Mutating a minibinder against flagellar protein FliL

The target was flagellar protein FliL from Pseudomonadota.

Target sequence: MLCTSCDTGQDTHTMTTLRHPLSRLLLLLCCLLALPQAWSAEEEKPAAPQAFYVEFDDPLVVNFGKPGPHLKYIKATISFRVSSDQGAFLVKYHAAQIRNDLVLLFSRQTDEDMKTVEGREKLRQEALKTAQDVLNNEEGEAYITNLLMPSFIVQD

Starting binder sequence: MFYIYIIKRNGYYYIYLYDEDKKEGYYAGFQYEDYEEILADVKYLVKYEKRYYKKVKVIEIIED

The predicted pose of the binder on its target:
Amino acid sequence: MLCTSCDTGQDTHTMTTLRHPLSRLLLLLCCLLALPQAWSAEEEKPAAPQAFYVEFDDPLVVNFGKPGPHLKYIKATISFRVSSDQGAFLVKYHAAQIRNDLVLLFSRQTDEDMKTVEGREKLRQEALKTAQDVLNNEEGEAYITNLLMPSFIVQD
Amino acid sequence: MFYIYIIKRNGYYYIYLYDEDKKEGYYAGFQYEDYEEILADVKYLVKYEKRYYKKVKVIEIIED
């Protein structure tokens, strides 16, 4: 079986062949370039921003109320929700100052406020602002988005 | 048993923590507007409280 019939078409087909192969190569190259660029915005970022939480290792145990022979105390565990890993580091870096300011805040609480749901929630909101203010003053940004008290005990 | 309540009230969300053994409760989160934000804090609190309680239960209450 001898198939050598391509001789006459090669000169004319050369221009046609160049046109078709070049077009196919260009299309393939565009696809390859488009695919890498489409994913290059991927995906170095995690799927979603994560909430970060920082815990004080020790509870705050703070006396409050009027001076007198009967001591009353608040015992609270403190956790911070922060906006980033940088925020988590900065809370830990400033932890002693934040803790000291929270101790002062808790020590100023009144017996009446600590007996009410509203007074306890007001304390939590003031604690959040107190911690945010430390980071604002020291770092120029609050980083802390919430303060949680997973355990909160008022003893009188 | 430790309970974590998600309460929806008048378009806001609240987290109320209740220790059944001590019969003590308090709010851990107040007036959230964004349900995803409260879910993040609730998920954290479940993980936290499971360190200390064998059973932690999340209950959703709609008061609207």
């Amino acid at each position: 079986m001898l198939c050598t019939s391509c001789d006459t078409g090669q000169d004319t087909h050369t221009m046609t062949t160049l046109r078709h192969p070049l077009s196919r190569l260009l299309l393939l190259l565009c696809c390859l370039l488009a695919l890498p660029q489409a994913w290059s915005a991927e995906e170095e970022k995690p799927a979603a921003p994560q909430a970060f939480y920082v815990e004080f290792d020790d509870p705050l145990v703070v006396n409050f109320g009027k001076p007198g022979p009967h001591l009353k105390y608040i015992k609270a565990t403190i956790s911070f929700r922060v906006s980033s890993d940088q925020g988590a580091f900065l809370v830990k870096y400033h932890a002693a100052q934040i803790r000291n300011d929270l101790v002062l805040l808790f020590s100023r609480q009144t017996d009446e406020d600590m007996k009410t749901v509203e007074g306890r929630e007001k304390l939590r909101q003031e604690a959040l602002k107190t911690a945010q203010d430390v980071l604002n003053n020291e770092e120029g940004e609050a980083y802390i988005t919430n303060l949680l008290m997973p355990s909160f005990i008022v003893q009188d | 048993m430790f309970y974590i309540y998600i309460i929806k009230r008048n378009g806001y969300y609240y987290i109320y923590l209740y220790d059944e053994d001590k019969k003590e409760g308090y709010y851990a989160g107040f007036q959230y507007e964004d349900y995803e934000e409260i879910l993040a804090d609730v998920k954290y609190l479940v993980k936290y409280e499971k360190r200390y309680y064998k059973k932690v239960k999340v209950i959703e209450i709609i008061e609207d």

Every structure and outcome described here was computed, and none was measured.

In the first round, E37R/L45T was predicted to make binding far weaker than in the starting design, which remained the current lead. The binder's helix had used Glu37 for a salt bridge to target Arg81 and Leu45 to cover target Leu148 and Pro150. In the shifted pose, Arg37 had no steady partner and Thr45 hydrogen-bonded to target Asn100. Charge repulsion and lost hydrophobic contact may both have contributed.

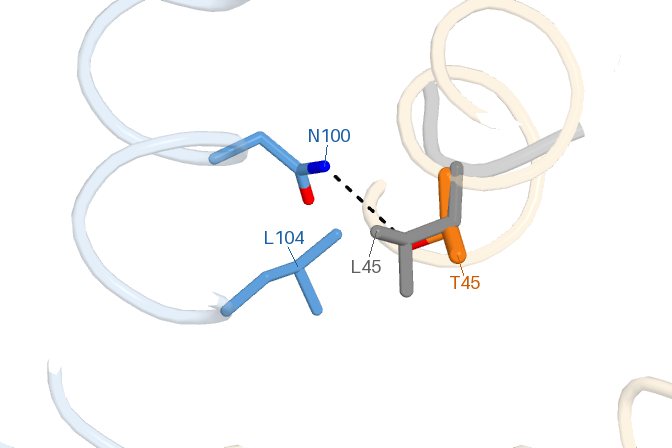
L45T near target Asn100 and Leu104, with the old binder laid onto the new pose; in close-ups the old side chain is gray, the new one orange and target residues blue. These views use one predicted model apiece and draw its polar contacts as dashes; the text goes by what most predictions agree on, which may be fewer bonds.

With Y44F in place, the binder was predicted to roughly match the current lead, which was kept. Phenylalanine at this helix position still lay against target Tyr53, Glu55, Ser79 and Leu148, but lacked tyrosine's hydrogen bonds to Glu55 and Ser79. The ring evidently mattered more than its hydroxyl.

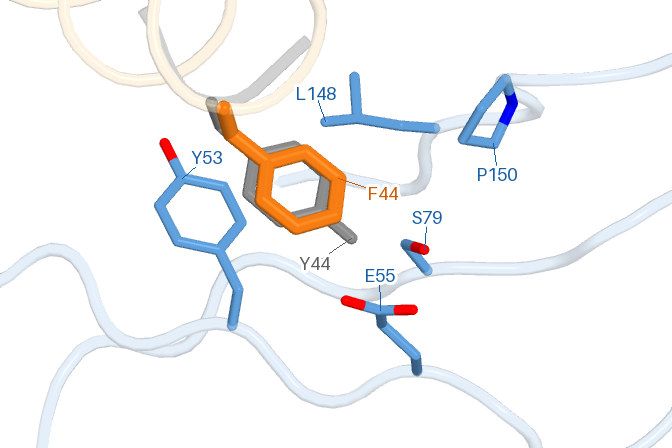
Y44F with target Tyr53, Glu55, Ser79, Leu148 and Pro150.

The predicted affinity of E37S/R51K was compromised, and the pair was dropped. Lys51 preserved the helix's salt bridge to target Glu55, whereas Ser37 replaced the one to target Arg81 with a backbone hydrogen bond. That pointed toward the missing acid, although the mutations were not separated.

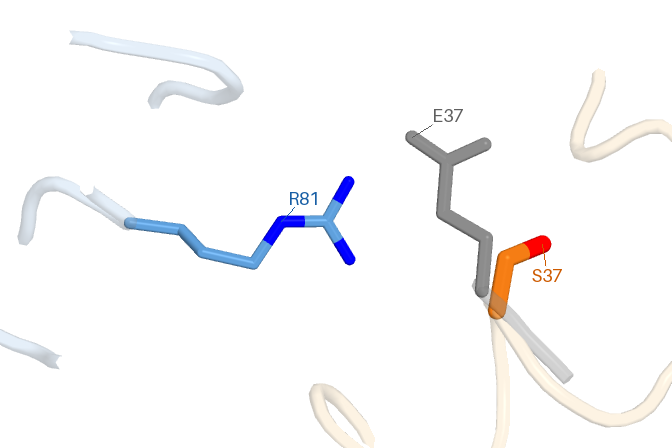
E37S beside target Arg81.

R51F was predicted to weaken binding and was set aside. Phenylalanine could not replace arginine's salt bridge to target Glu55 and found no lasting contact. Binder Tyr44 also lost hold of Glu55, suggesting that the charge pair helped seat this part of the helix.

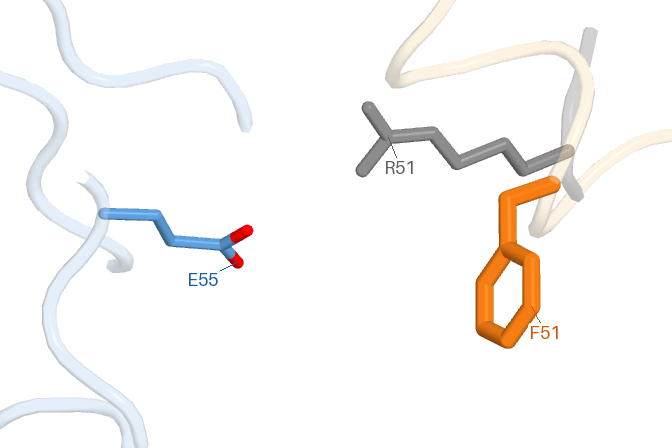
R51F beside target Glu55.

With A28Y/E37Y, the modelled binder fell far short of the current lead and was discarded. In a binder loop, Ala28 had only grazed target Arg124 and Leu148, while Tyr28 pressed against Leu148 and Met149. Tyr37 touched target Pro49 and Arg81 but formed no salt bridge. Binder Phe30 also left target Glu121, and Leu45 left Leu148, so the new aromatic contacts came at the expense of existing ones.

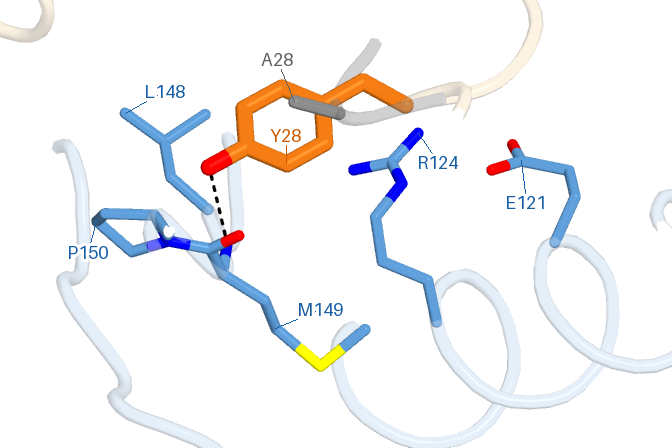
A28Y among target Glu121, Arg124, Leu148, Met149 and Pro150.

Predicted affinity improved with Y26N, which became the current lead. From the binder's third strand, Tyr26 had hydrogen-bonded to the target backbone from Met149 to Phe152 and rested against Ser151 and Phe152. Asn26 kept only the Met149 bond and the Phe152 contact. A small polar side chain may fit more easily beside this backbone, but the contacts alone did not explain the gain.

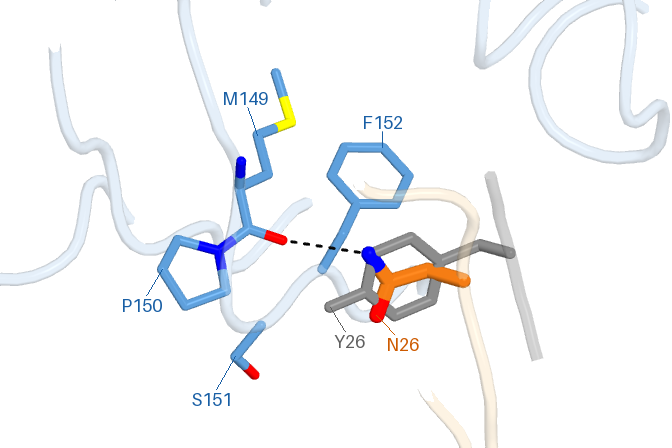
Y26N alongside target Met149, Pro150, Ser151 and Phe152.

L17F/D41F made predicted binding far weaker and was not kept. No reliable pose emerged. Leu17, on the binder's second strand, had touched target Pro150, while Asp41 on the helix had formed a salt bridge to target Arg81 and hydrogen bonds to Tyr53 and Asn146. Phenylalanine cannot supply those side-chain bonds, though extra bulk at position 17 may also have hurt.

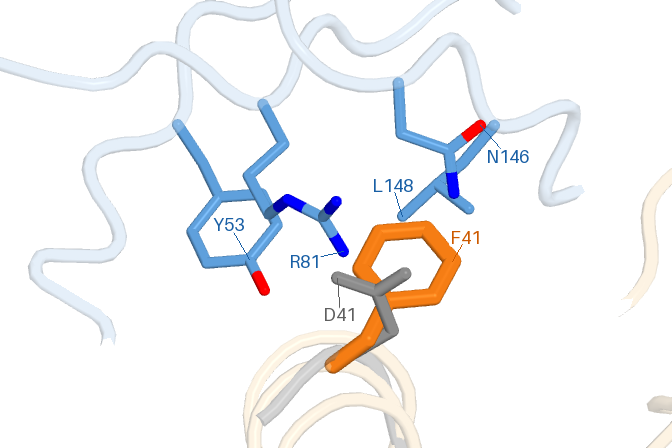
D41F with target Tyr53, Arg81, Asn146 and Leu148, the variant laid onto the earlier design's pose.

With F30Y/E37K in place, the binder was predicted to underperform the current lead, which stayed. Loop residue Phe30 had leaned on Glu121 in a target helix, but Tyr30 only brushed Glu121 and Arg124. Lys37 traded the salt bridge to target Arg81 for a backbone hydrogen bond and brought like charges together. Either mutation could have been responsible.

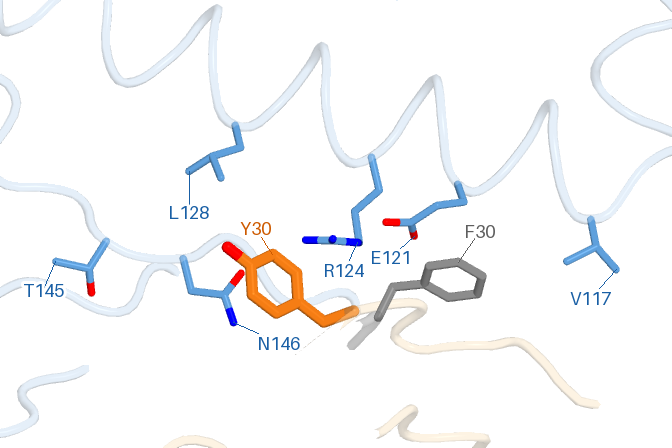
F30Y near target Val117, Glu121, Arg124 and Asn146.

The predicted affinity of L45Q was severely compromised, and it was rejected. Leu45 had sat against target Pro150, and with glutamine the complex could not be placed with confidence. A polar amide is probably a poor cover for the nonpolar patch formed by target Leu148 and Pro150.

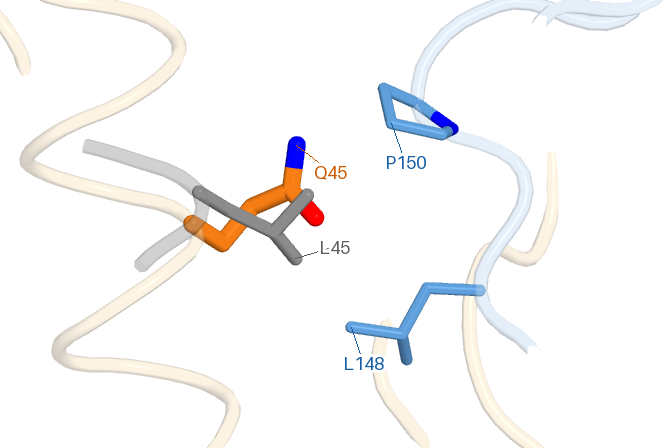
L45Q beside target Leu148 and Pro150.

L17W/R51Y was expected to make binding far weaker and was also dropped. It replaced the leucine touching target Pro150 with a much larger ring and removed the charge that paired with target Glu55. Without a trustworthy pose, crowding could not be distinguished from the loss of the salt bridge.

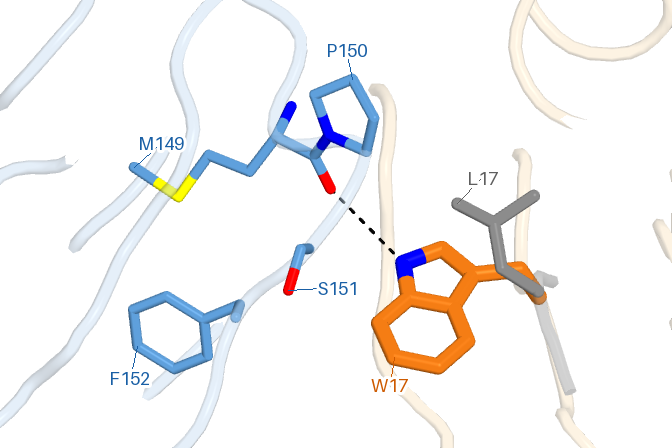
L17W near target Met149, Pro150, Ser151 and Phe152.

Carrying R51H, the modelled binder underperformed the current lead, which was retained. Histidine, shorter than arginine and mostly neutral, made no steady target contact, and binder Tyr44 again stopped resting against target Glu55. As with phenylalanine, the likely problem was the lack of a long, positive side chain to reach that acid.

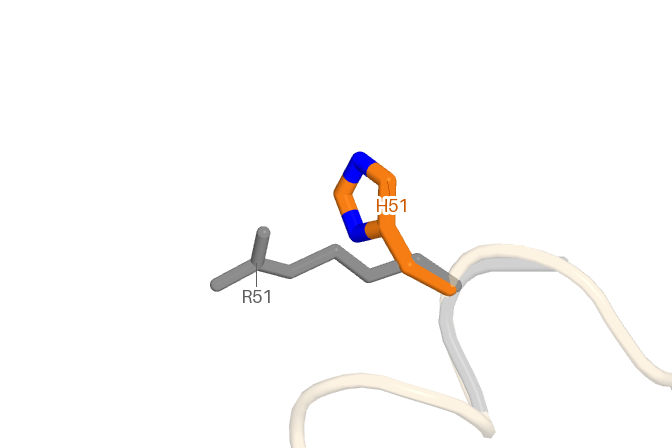
R51H with the old binder laid onto the new pose and no target residue close enough to draw.

Predicted affinity dropped steeply for L17F/Y32D, so neither mutation was kept. Phe17 still touched target Pro150, but loop residue Asp32 lost tyrosine's hydrogen bond to target Asn146 and scarcely reached Arg81. Nearby, binder Asn26 switched its backbone partner from target Met149 to Phe152, and binder Phe30 moved from target Glu121 to Arg124. The rearrangement could not be assigned to one mutation.

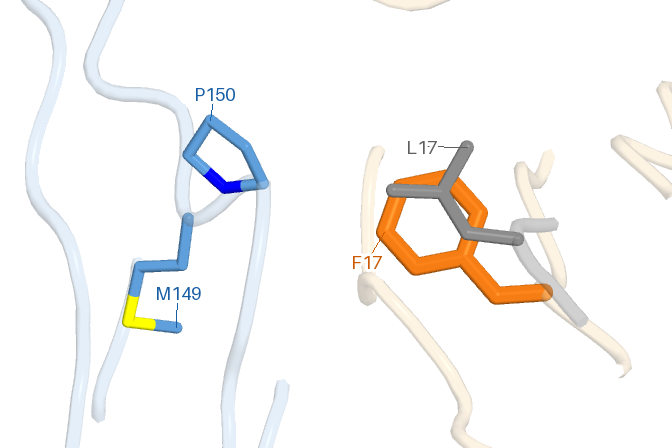
L17F beside target Met149 and Pro150.

N26M/Y44V was predicted to weaken binding greatly, gave no dependable pose and was discarded. Methionine lacks the amide with which Asn26 could bond to the backbone of target Met149. Valine is much smaller than the ring that had spanned target Tyr53, Glu55, Ser79 and Leu148, and it favors helices less. Both were plausible liabilities.

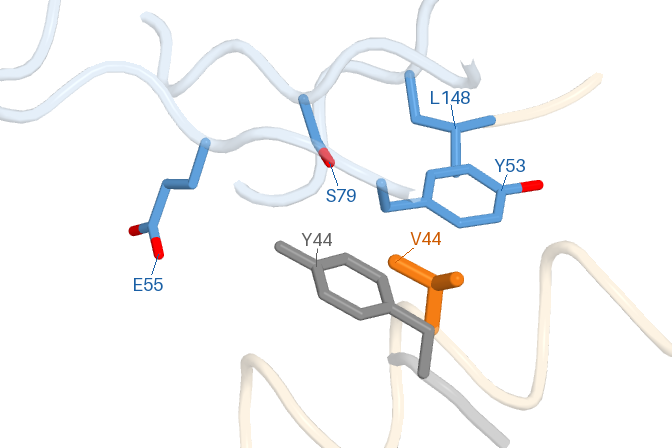
Y44V with target Tyr53, Glu55, Ser79 and Leu148.

With Y27I in place, the binder was predicted to trail the current lead, and the tyrosine stayed. On the binder's third strand, isoleucine kept the contact with target Val117 and added one with Glu121. The contacts therefore offered no explanation for the decline.

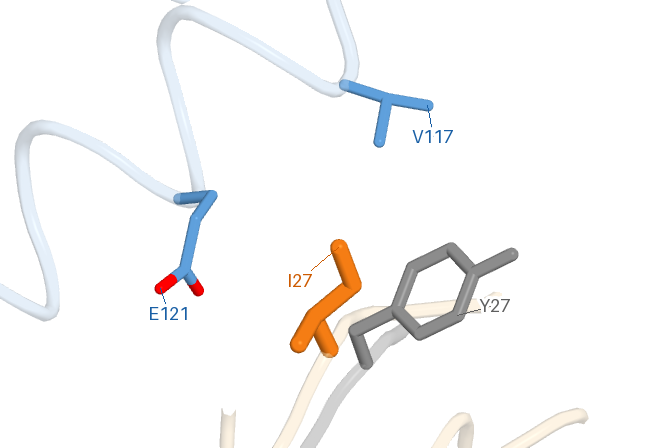
Y27I beside target Val117 and Glu121.

The computed affinity of F30Y/Y44V was badly compromised, and the pair was abandoned. No credible pose showed whether Tyr30 could keep phenylalanine's contact with target Glu121. Since Y44V had now appeared in two such collapses, removing the ring that covered the target's strands was the stronger suspect, though it was never tested alone.

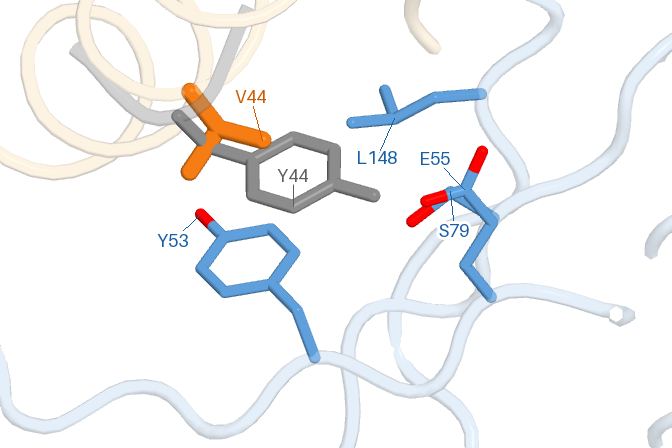
Y44V facing target Tyr53, Glu55, Ser79 and Leu148.

L45F/E49F made predicted binding stronger, and both mutations entered the current lead. Phe45 reached target Leu148 as well as Pro150. One helical turn along, Phe49 settled against Pro150, which Glu49 had hardly touched. Binder Asn26 also gained contact with target Ser151 and a hydrogen bond to the Phe152 backbone. Aromatic faces suit proline rings, so fuller coverage of this patch probably helped, though each mutation's share was unknown.

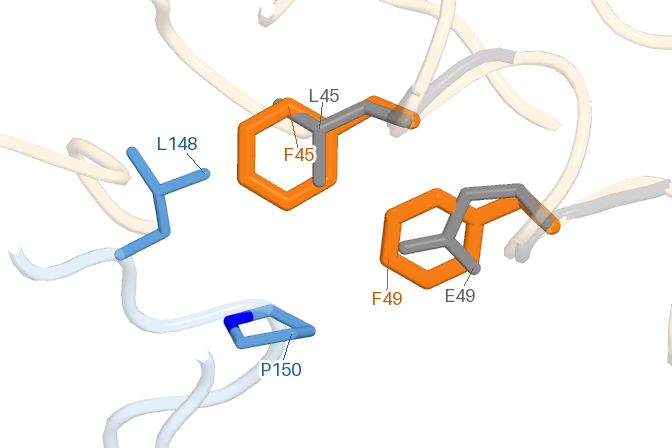
L45F/E49F with target Leu148 and Pro150, the old binder laid onto the new pose.

With F30Y/A40L in place, the binder was predicted to outperform the current lead and replaced it. Tyr30 kept phenylalanine's contacts with target Glu121 and Gln125 and added a hydrogen bond to Gln125. On the binder's helix, Leu40 retained alanine's backbone hydrogen bond to target Tyr53 and extended to target Ala51. Either addition could have helped. F30Y's earlier setbacks had come with different partner mutations, in a different lead.

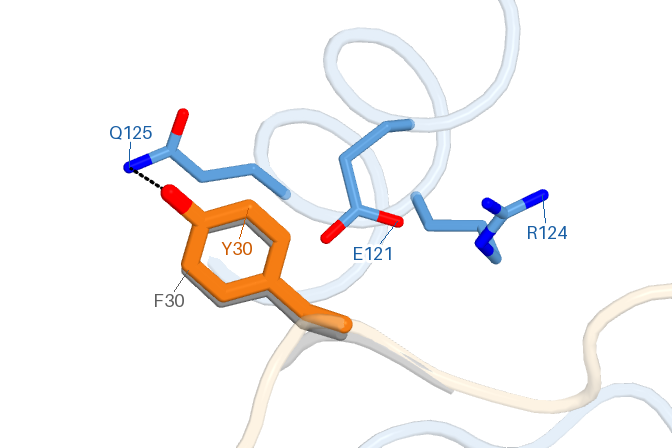
F30Y against target Glu121, Arg124 and Gln125.

Predicted affinity was essentially unaltered by E24I/Y30Q, so the current lead stood. Strand position 24 only skimmed target Ile153 with either side chain. Gln30 gave up the contacts with target Glu121 and Gln125 and lay against Asn146, while binder Tyr27 moved from target Arg124 to Val117. The Gln125 hydrogen bond thus appeared dispensable, at least in this pairing.

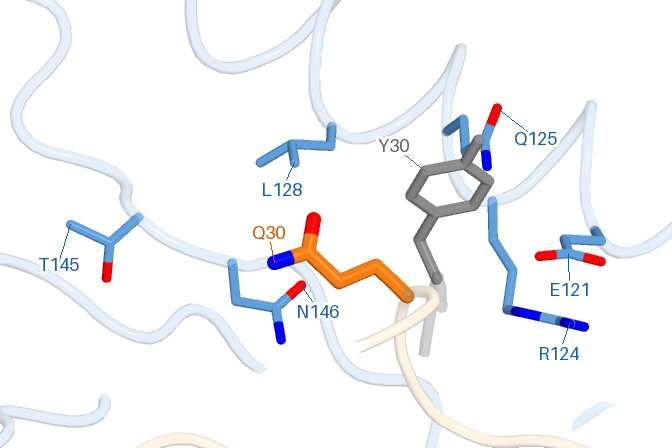
Y30Q among target Glu121, Arg124, Gln125 and Asn146.

E37K was predicted to make binding weaker and was not adopted. Lysine lost the salt bridge and made only glancing contact with target Arg81. Binder Asn26 and Ala28 also lost hydrogen bonds to the backbones of target Phe152 and Met149, respectively, and binder Tyr27 slid from target Arg124 to Val117. This isolated mutation supported what the pairs had suggested, that position 37 benefits from an acid facing Arg81.

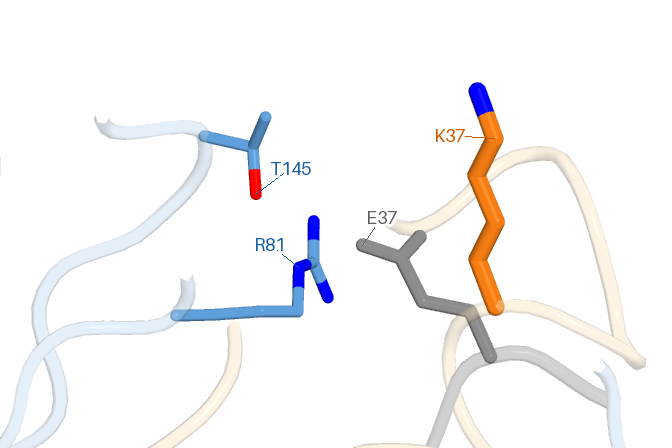
E37K near target Arg81 and Thr145.

The best design overall carried Y26N/F30Y/A40L/L45F/E49F. It was predicted to bind far better than the starting design, with a confidently modelled interface.

Final binder sequence: MFYIYIIKRNGYYYIYLYDEDKKEGNYAGYQYEDYEEILLDVKYFVKYFKRYYKKVKVIEIIED

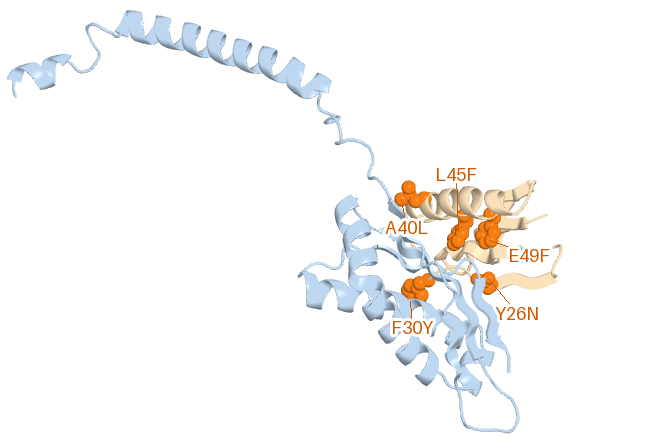
The final complex, with the target pale blue, the binder pale orange and side chains that differ from the start as orange spheres.

For this target, the predictions favor a binder helix with a hydrophobic center flanked by complementary charges. Binder position 44 suited an aromatic ring, tyrosine or phenylalanine, across target Tyr53, Ser79 and Leu148. Phenylalanines at binder positions 45 and 49, tested together, covered target Pro150 beside binder Leu17 and Tyr48. On one flank, binder Glu37 and Asp41 paired with target Arg81. On the other, binder Arg51 paired with target Glu55; lysine also formed that bridge but was not tested alone.

Beyond the helix, the predictions favor asparagine at binder position 26, beside the backbone of target Met149 and Phe152, and tyrosine over isoleucine at 27. The binder's Tyr30 and Leu40 were favored as a pair, although position 30 seemed tolerant, and its Tyr32 supplied a hydrogen bond to target Asn146.

The clearest things to avoid, by these predictions, are a positive charge at binder position 37, a polar side chain at 45 and an uncharged one at 51. Larger rings at 17, valine at 44, and loss of Asp41 or Tyr32 also look risky, but each was seen only alongside another mutation.